# Mutating a minibinder against the ribonuclease P protein component

The starting design is a 66-residue helical minibinder set against the ribonuclease P protein component of an Anaerolineae bacterium. Every structure and binding outcome here is computed, and none is measured.

Target sequence: MLDRPLRLRRDADFARVRSLGKQWRHPLLTLAYAPNALDHNRYGFVTTRRLGNAVTRNRAKRLMREIIRLAHSRLQTGLDIVLIARQELIEQPFQIIQAAIHSLLSRAHLWVEGIEPK

Starting binder: SEEALEQHILMVLGELKQVIKARRFLERYIKEGKSEEAIERARRRLREAIKDLIEAIEKVIESLKQ

Folding the sequences together gives this model.
């Protein structure tokens, strides 16, 4: 349930995060983030045409979005966070993708202090 | 362009808010009597937030030279 603007929408905001923010790489995906001036996080999910057809790309976005939805309340606030799928993410099961995203969140120190993923 | 400058300024605003949050976090940890290790981590967080703010300001300045 991400009704209010918890979604990054503007191309300029995606560009800011990807070009001016910090990046962390994993074989399955890249995490980029930058602070915003809001009281909440916003999330962007990127798949390129090279990853496959629309069904394939939409599956990848859906899985990444669900993983973030489950983690959202345990993350530091005031950040724009972009997840960029790599080819290696395609066809991976949910748990493998979740472990990759959790690893990136940990390496970037984005969990709230003292709260760890289950 | 104006949109590019706006985005650099948004970085500065975001980094400033992170500095304020890091300072409040440090003050809370001190008041709650957290361990010296936890307080030192909070101090490091504050120092890094200030460093990030300075870097964001420098990027605004550099973008105006072009």

The binder's first helix makes most of the contacts. Its Q7, H8, L10 and M11 lie against a target helix bearing A12, R16 and L20, with Q7 hydrogen-bonding to R16. Binder M11 and E15 meet the target's strand residues A34 and P35, while binder K17, Q18 and K21 hydrogen-bond to target loops at A37, T77 and G78. Binder F25 rests on target E113. From the second helix, R41 and D52 form salt bridges with target E113 and K22, respectively.

All mutations are in the binder. Each mutant is built on the best design so far, and its mutations carry forward only if predicted binding improves.

## Q7T and Q18L

For the Q7T, Q18L mutant, the predicted result is a large loss of binding relative to the starting design. The model cannot place it with confidence. Threonine is probably too short to reproduce Q7's hydrogen bond to target R16, and leucine's side chain cannot make Q18's bonds to the backbone of target T77 and G78. Either loss could be responsible.

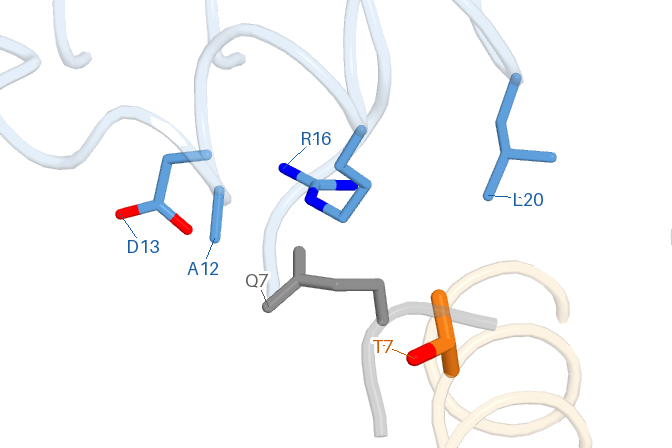
Q7T near target A12, D13, R16 and L20, with the old side chain gray, the new one orange and target residues blue. These views use one predicted model apiece and draw its polar contacts as dashes; the text goes by what most predictions agree on, which may be fewer bonds.

## Q7M and F25V

Predicted binding, given Q7M and F25V, drops steeply. No reliable pose emerges. Methionine has roughly glutamine's reach but lacks the amide that bonds to target R16, and valine offers target E113 less surface than phenylalanine does.

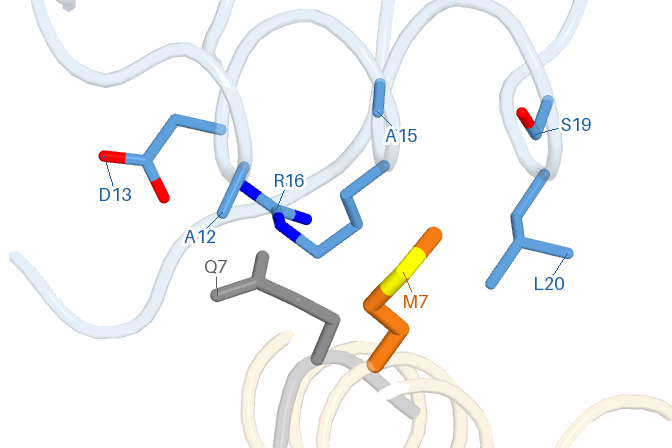
Q7M beside target A12, D13, R16 and L20.

## G14R, K21L and R41Y

Under G14R, K21L and R41Y, modelled affinity goes down sharply. The binder's placement becomes uncertain. G14 sits close to target P35, N36 and A37, where arginine may be crowded. The other mutations remove the groups that hydrogen-bond to target T77 and pair with the charge of target E113.

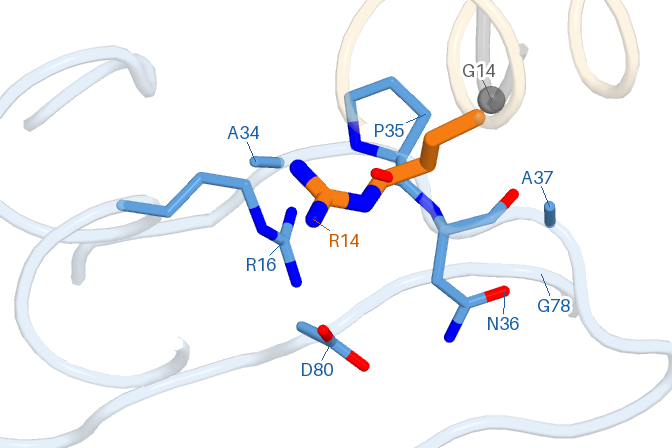
G14R laid onto the earlier design's pose, among target P35, N36, A37 and G78.

## Q7H and R45Q

The Q7H, R45Q mutant is predicted to engage the target far less strongly than the best design so far. It has no dependable pose. Since R45 only grazes target Q76, the likelier cause is that histidine's rigid ring cannot reproduce glutamine's bond to target R16.

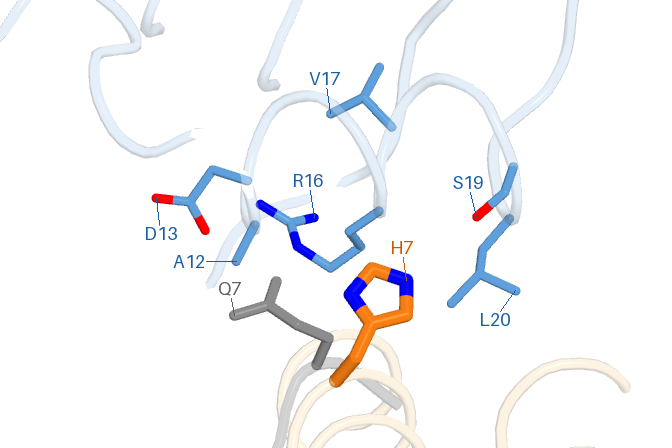
Q7H overlaid on the earlier design's pose, near target A12, D13, R16 and L20.

## E3M, L13Q and K59W

With E3M, L13Q and K59W, the computed result is a large loss of binding. The model settles on no convincing arrangement. The original residues only brush target A12, A37 and L20, respectively, so their contacts do not explain a loss this size.

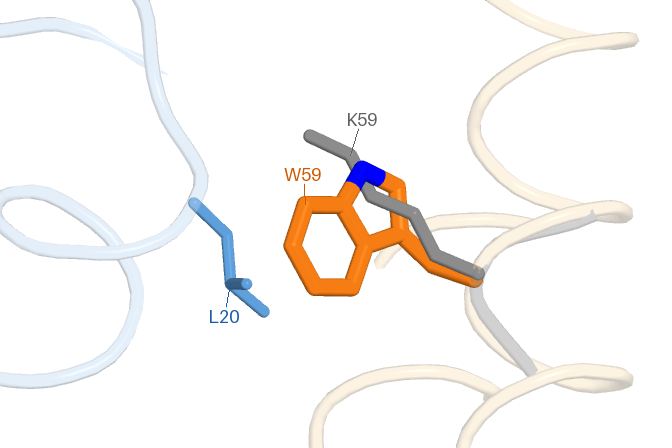
K59W superimposed on the earlier design's pose, beside target L20.

## E3G and Y29W

Modelled binding, given E3G and Y29W, stays about level. Glycine gives up a faint contact with target A12, and tryptophan skims target E113 much as tyrosine does. Both positions appear peripheral, and neither mutation is kept.

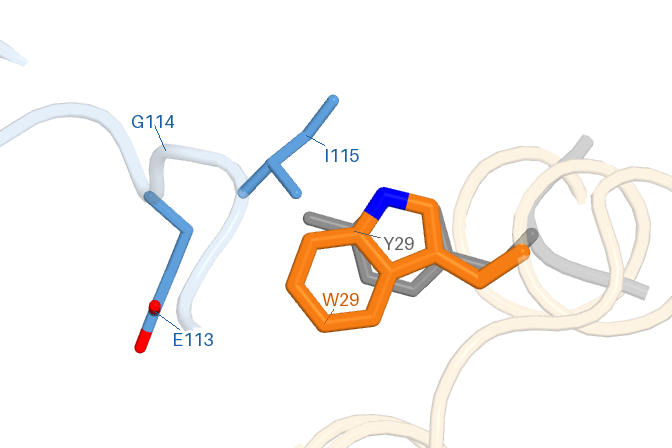
Y29W near target E113, G114 and I115.

## K17L, F25Q and R41K

Under K17L, F25Q and R41K, predicted affinity goes down. Leucine still lies against target A37 but loses the backbone hydrogen bond, and neither Q25 nor K41 holds on to target E113. Keeping the positive charge at position 41 is not enough to keep the salt bridge here, perhaps because lysine is shorter than arginine.

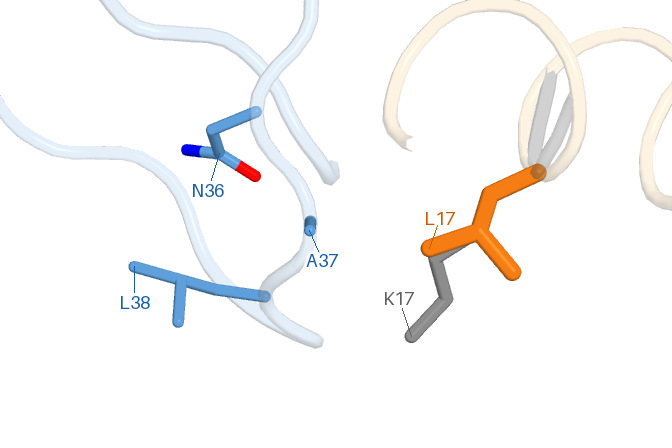
K17L beside target N36, A37 and L38.

## G14D, Q18D and K21Y

The G14D, Q18D, K21Y mutant is expected to bind much more weakly than the best design so far. Its pose is unresolved. Q18 and K21 both bond to the target loop at T77, and a short aspartate and a bulky tyrosine probably cannot stand in for them. Burying a charge at position 14 may add to the cost.

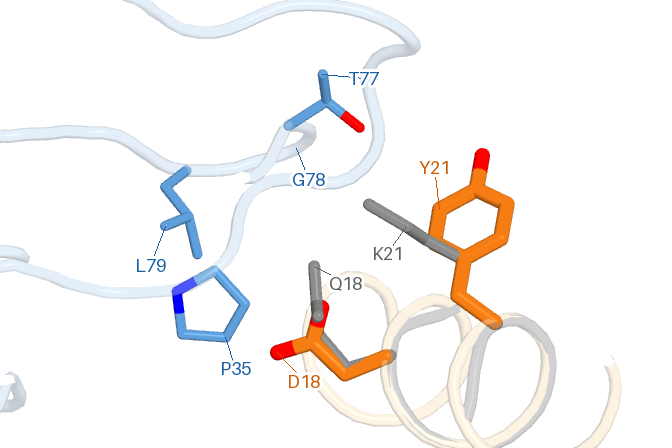
Q18D and K21Y laid onto the earlier design's pose, with target P35, T77, G78 and L79.

## E6I and F25L

For E6I with F25L, the binding prediction is near parity with the best design so far. Position 6 makes no lasting target contact either way, and leucine loses the ring's contact with target E113, suggesting that this contact contributes little. The starting design is retained.

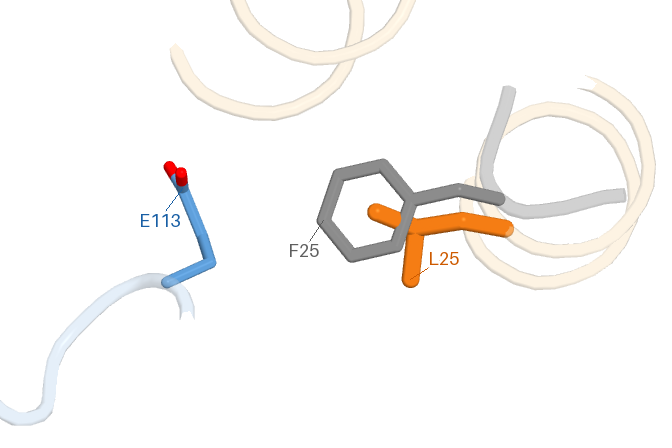
F25L near target E113.

## K17Q, K21N and F25R

Computed binding, given K17Q, K21N and F25R, drops. The shorter amides lose the lysines' hydrogen bonds to target A37 and T77, and R25 finds no stable partner. Binder R45 gains a salt bridge with target E113, which apparently does not compensate. These loops seem to need reach as well as polarity.

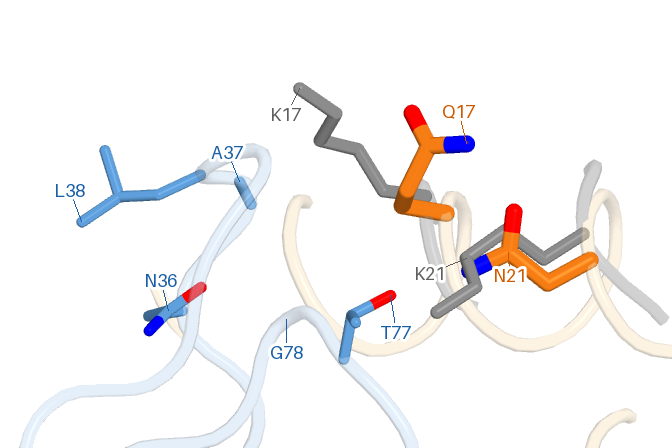
K17Q and K21N near target N36, A37, L38, T77 and G78.

## E6K and L10I

Under E6K and L10I, predicted affinity goes up. The contacts do not show why: position 6 still has no stable target contact, and isoleucine rests against target R16 as leucine does. A subtler fit or the change in charge could contribute. Both mutations carry forward into the new best design so far.

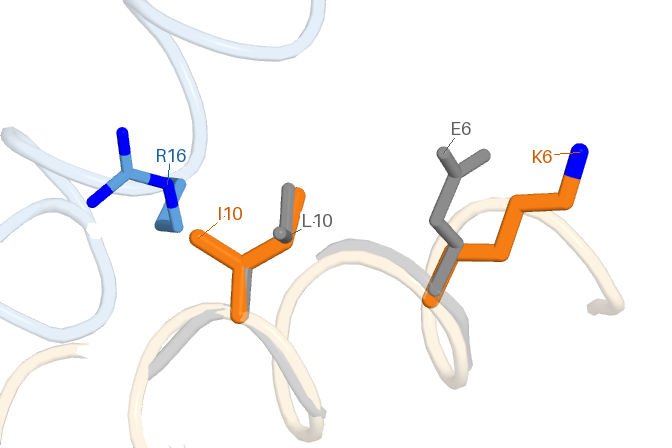
L10I and E6K with target R16.

## M11L and R45L

The M11L, R45L mutant engages the target less strongly in the model than the best design so far. It also sits differently. M11 lies among target R16, L20, A34 and P35, whereas L11 only grazes target A54 and V55. Position 45 moves from near target Q76 to lie against target L63 and E66. The added hydrophobic surface on the second helix may favor this other pose, which tells us little about leucine in the original site.

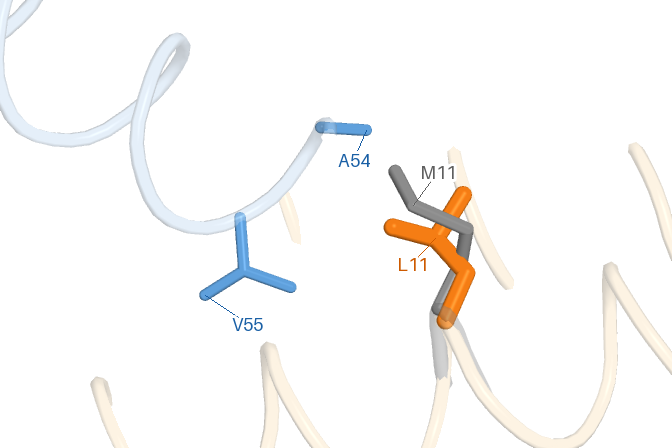
M11L near target A54 and V55, with the old binder laid onto the new pose.

## Q7H and D52E

For Q7H with D52E, the modelled result is a large loss of binding. E52 keeps the salt bridge with target K22. H7 still touches target R16 but loses the hydrogen bond, and both it and binder E3 lose their packing against target A12. This points toward Q7H, although the mutation is not tested alone.

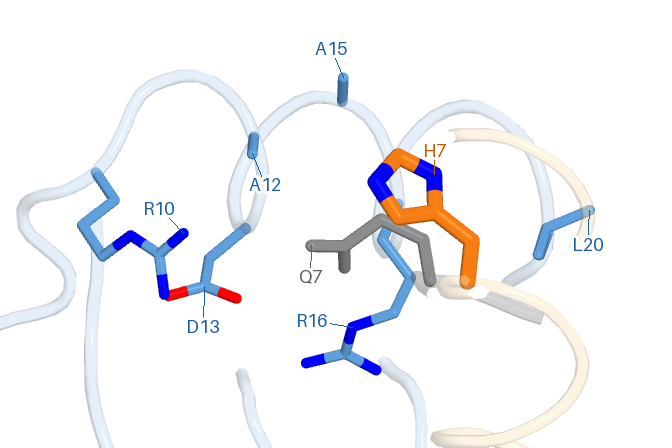
Q7H among target R10, A12, D13 and R16.

## I10L and E15R

Predicted binding, given I10L and E15R, falls a long way. The restored leucine makes only glancing contact with target R16, and binder E3 slips off target A12. R15 still lies on target P35, but its positive charge may be unwelcome on a surface that includes target R16 and K22. The two mutations' effects cannot be separated.

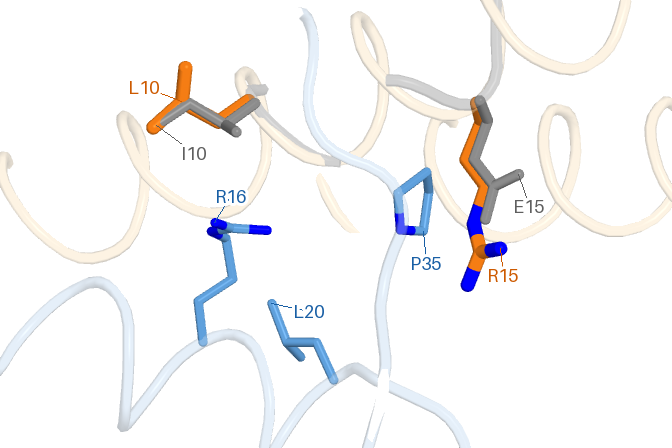
E15R and I10L with target R16, L20 and P35.

## G14Y and K21E

Under G14Y and K21E, computed affinity goes down. The binder adopts another pose, with tyrosine against target Y33, P35 and L79. E21 loses lysine's bonds to target T77 and merely brushes target Q76. The ring may displace the helix, and a charged glutamate cannot donate hydrogen bonds as lysine does.

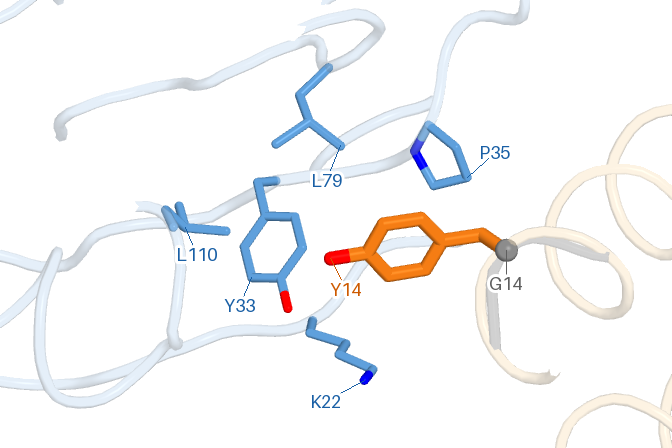
G14Y near target Y33, P35 and L79, with the old binder laid onto the new pose.

## R41H and R45H

The R41H, R45H mutant is predicted to bind less strongly than the best design so far. Both the salt bridge to target E113 and the light touch on target Q76 disappear. Histidine is shorter than arginine and mostly neutral, so the lost charge pairing is a plausible cause.

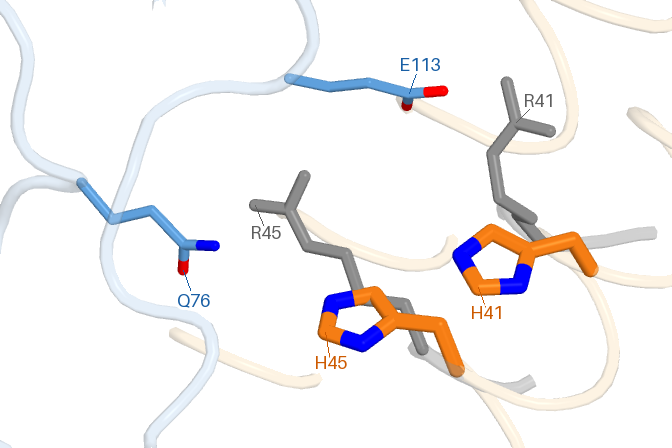
R41H and R45H near target Q76 and E113.

## M11V, F25R and D52P

With M11V, F25R and D52P, the prediction is a large loss of binding. No trustworthy pose is found. Valine probably cannot span methionine's site between the target's helix and strand. Proline removes the charge that pairs with target K22 and may distort the second helix, while F25R removes the ring that meets target E113.

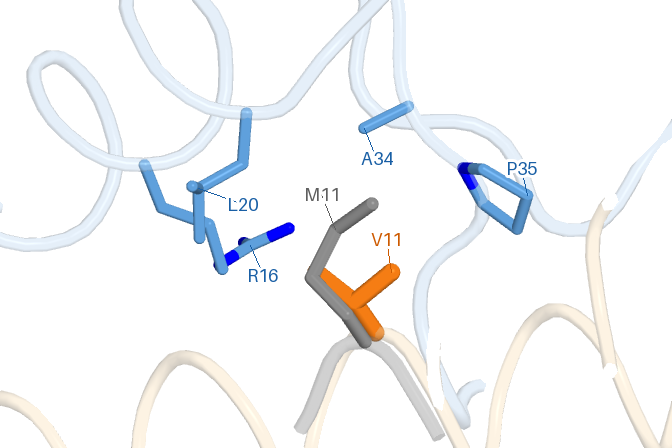
M11V among target R16, L20, A34 and P35.

## M11L, E15W and E36K

Predicted binding, given M11L, E15W and E36K, rises greatly. Where E15 meets only target P35, W15 spreads across target K22, Y33 and P35. L11 keeps target L20 and P35 while giving up R16 and A34, and binder I10 gains contact with target N36. Binder position 36 stays out of the interface.

Tryptophan is the likeliest contributor, since its broad ring suits a surface of tyrosine, proline and lysine's hydrocarbon stem, but no mutant isolates it. All three mutations carry forward.

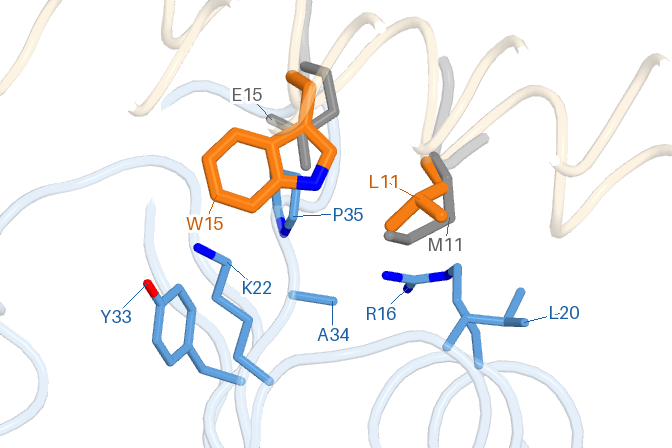
M11L and E15W with target R16, L20, K22, Y33, A34 and P35.

## V12A and F25R

Under V12A and F25R, modelled affinity holds roughly steady. Position 12 has no lasting target contact in either form. R25 only skims target E113 despite their opposite charges, again suggesting that position 25 is tolerant. Neither mutation is kept.

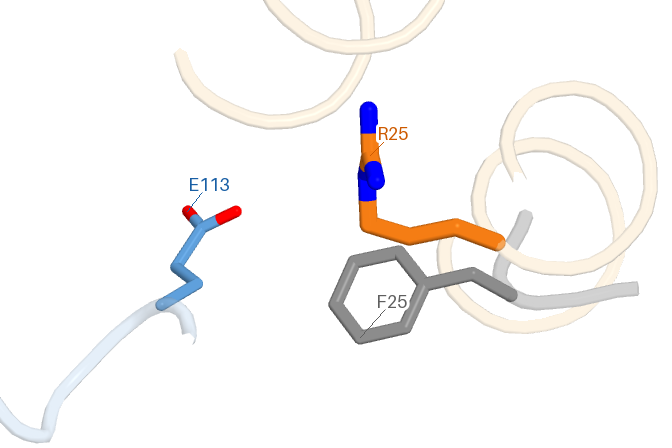
F25R beside target E113.

## The design with E6K, L10I, M11L, E15W and E36K

The best design overall carries these five mutations. It is predicted to bind far better than the start, with a confidently modelled interface.

Final binder: SEEALKQHIILVLGWLKQVIKARRFLERYIKEGKSKEAIERARRRLREAIKDLIEAIEKVIESLKQ

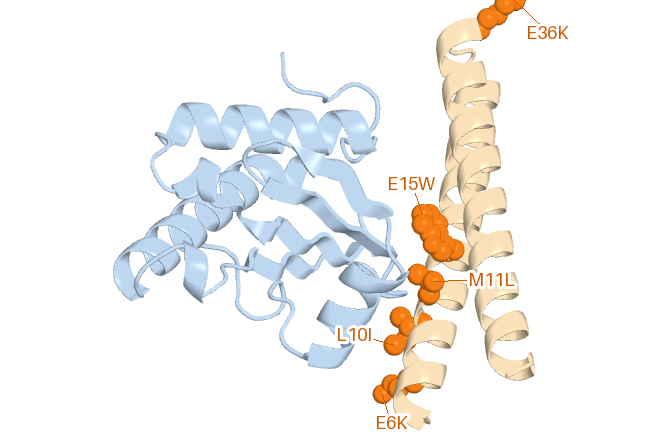
The whole final complex, with the target pale blue, the binder pale orange and side chains that differ from the start as orange spheres.

## What this target wants from a binder

The predictions favor a hydrophobic center on the binder's first helix: I10 against target R16 and N36, L11 against target L20 and P35, and a large aromatic, W15, over target K22, Y33 and P35.

Around that center, they favor polar side chains with enough reach. Binder Q7 bonds to target R16, K17 to the backbone of target A37, and Q18 and K21 to the backbone of target T77. On the second helix, R41 pairs with target E113, and an acid at position 52 pairs with target K22. Binder positions 12, 25 and 29 appear more forgiving.

The predictions disfavor replacing Q7, removing the loop-binding hydrogen-bond donors, shortening R41, enlarging G14, or placing arginine at 15 or proline at 52. Because every mutant combines mutations, each of these single-position preferences remains an inference.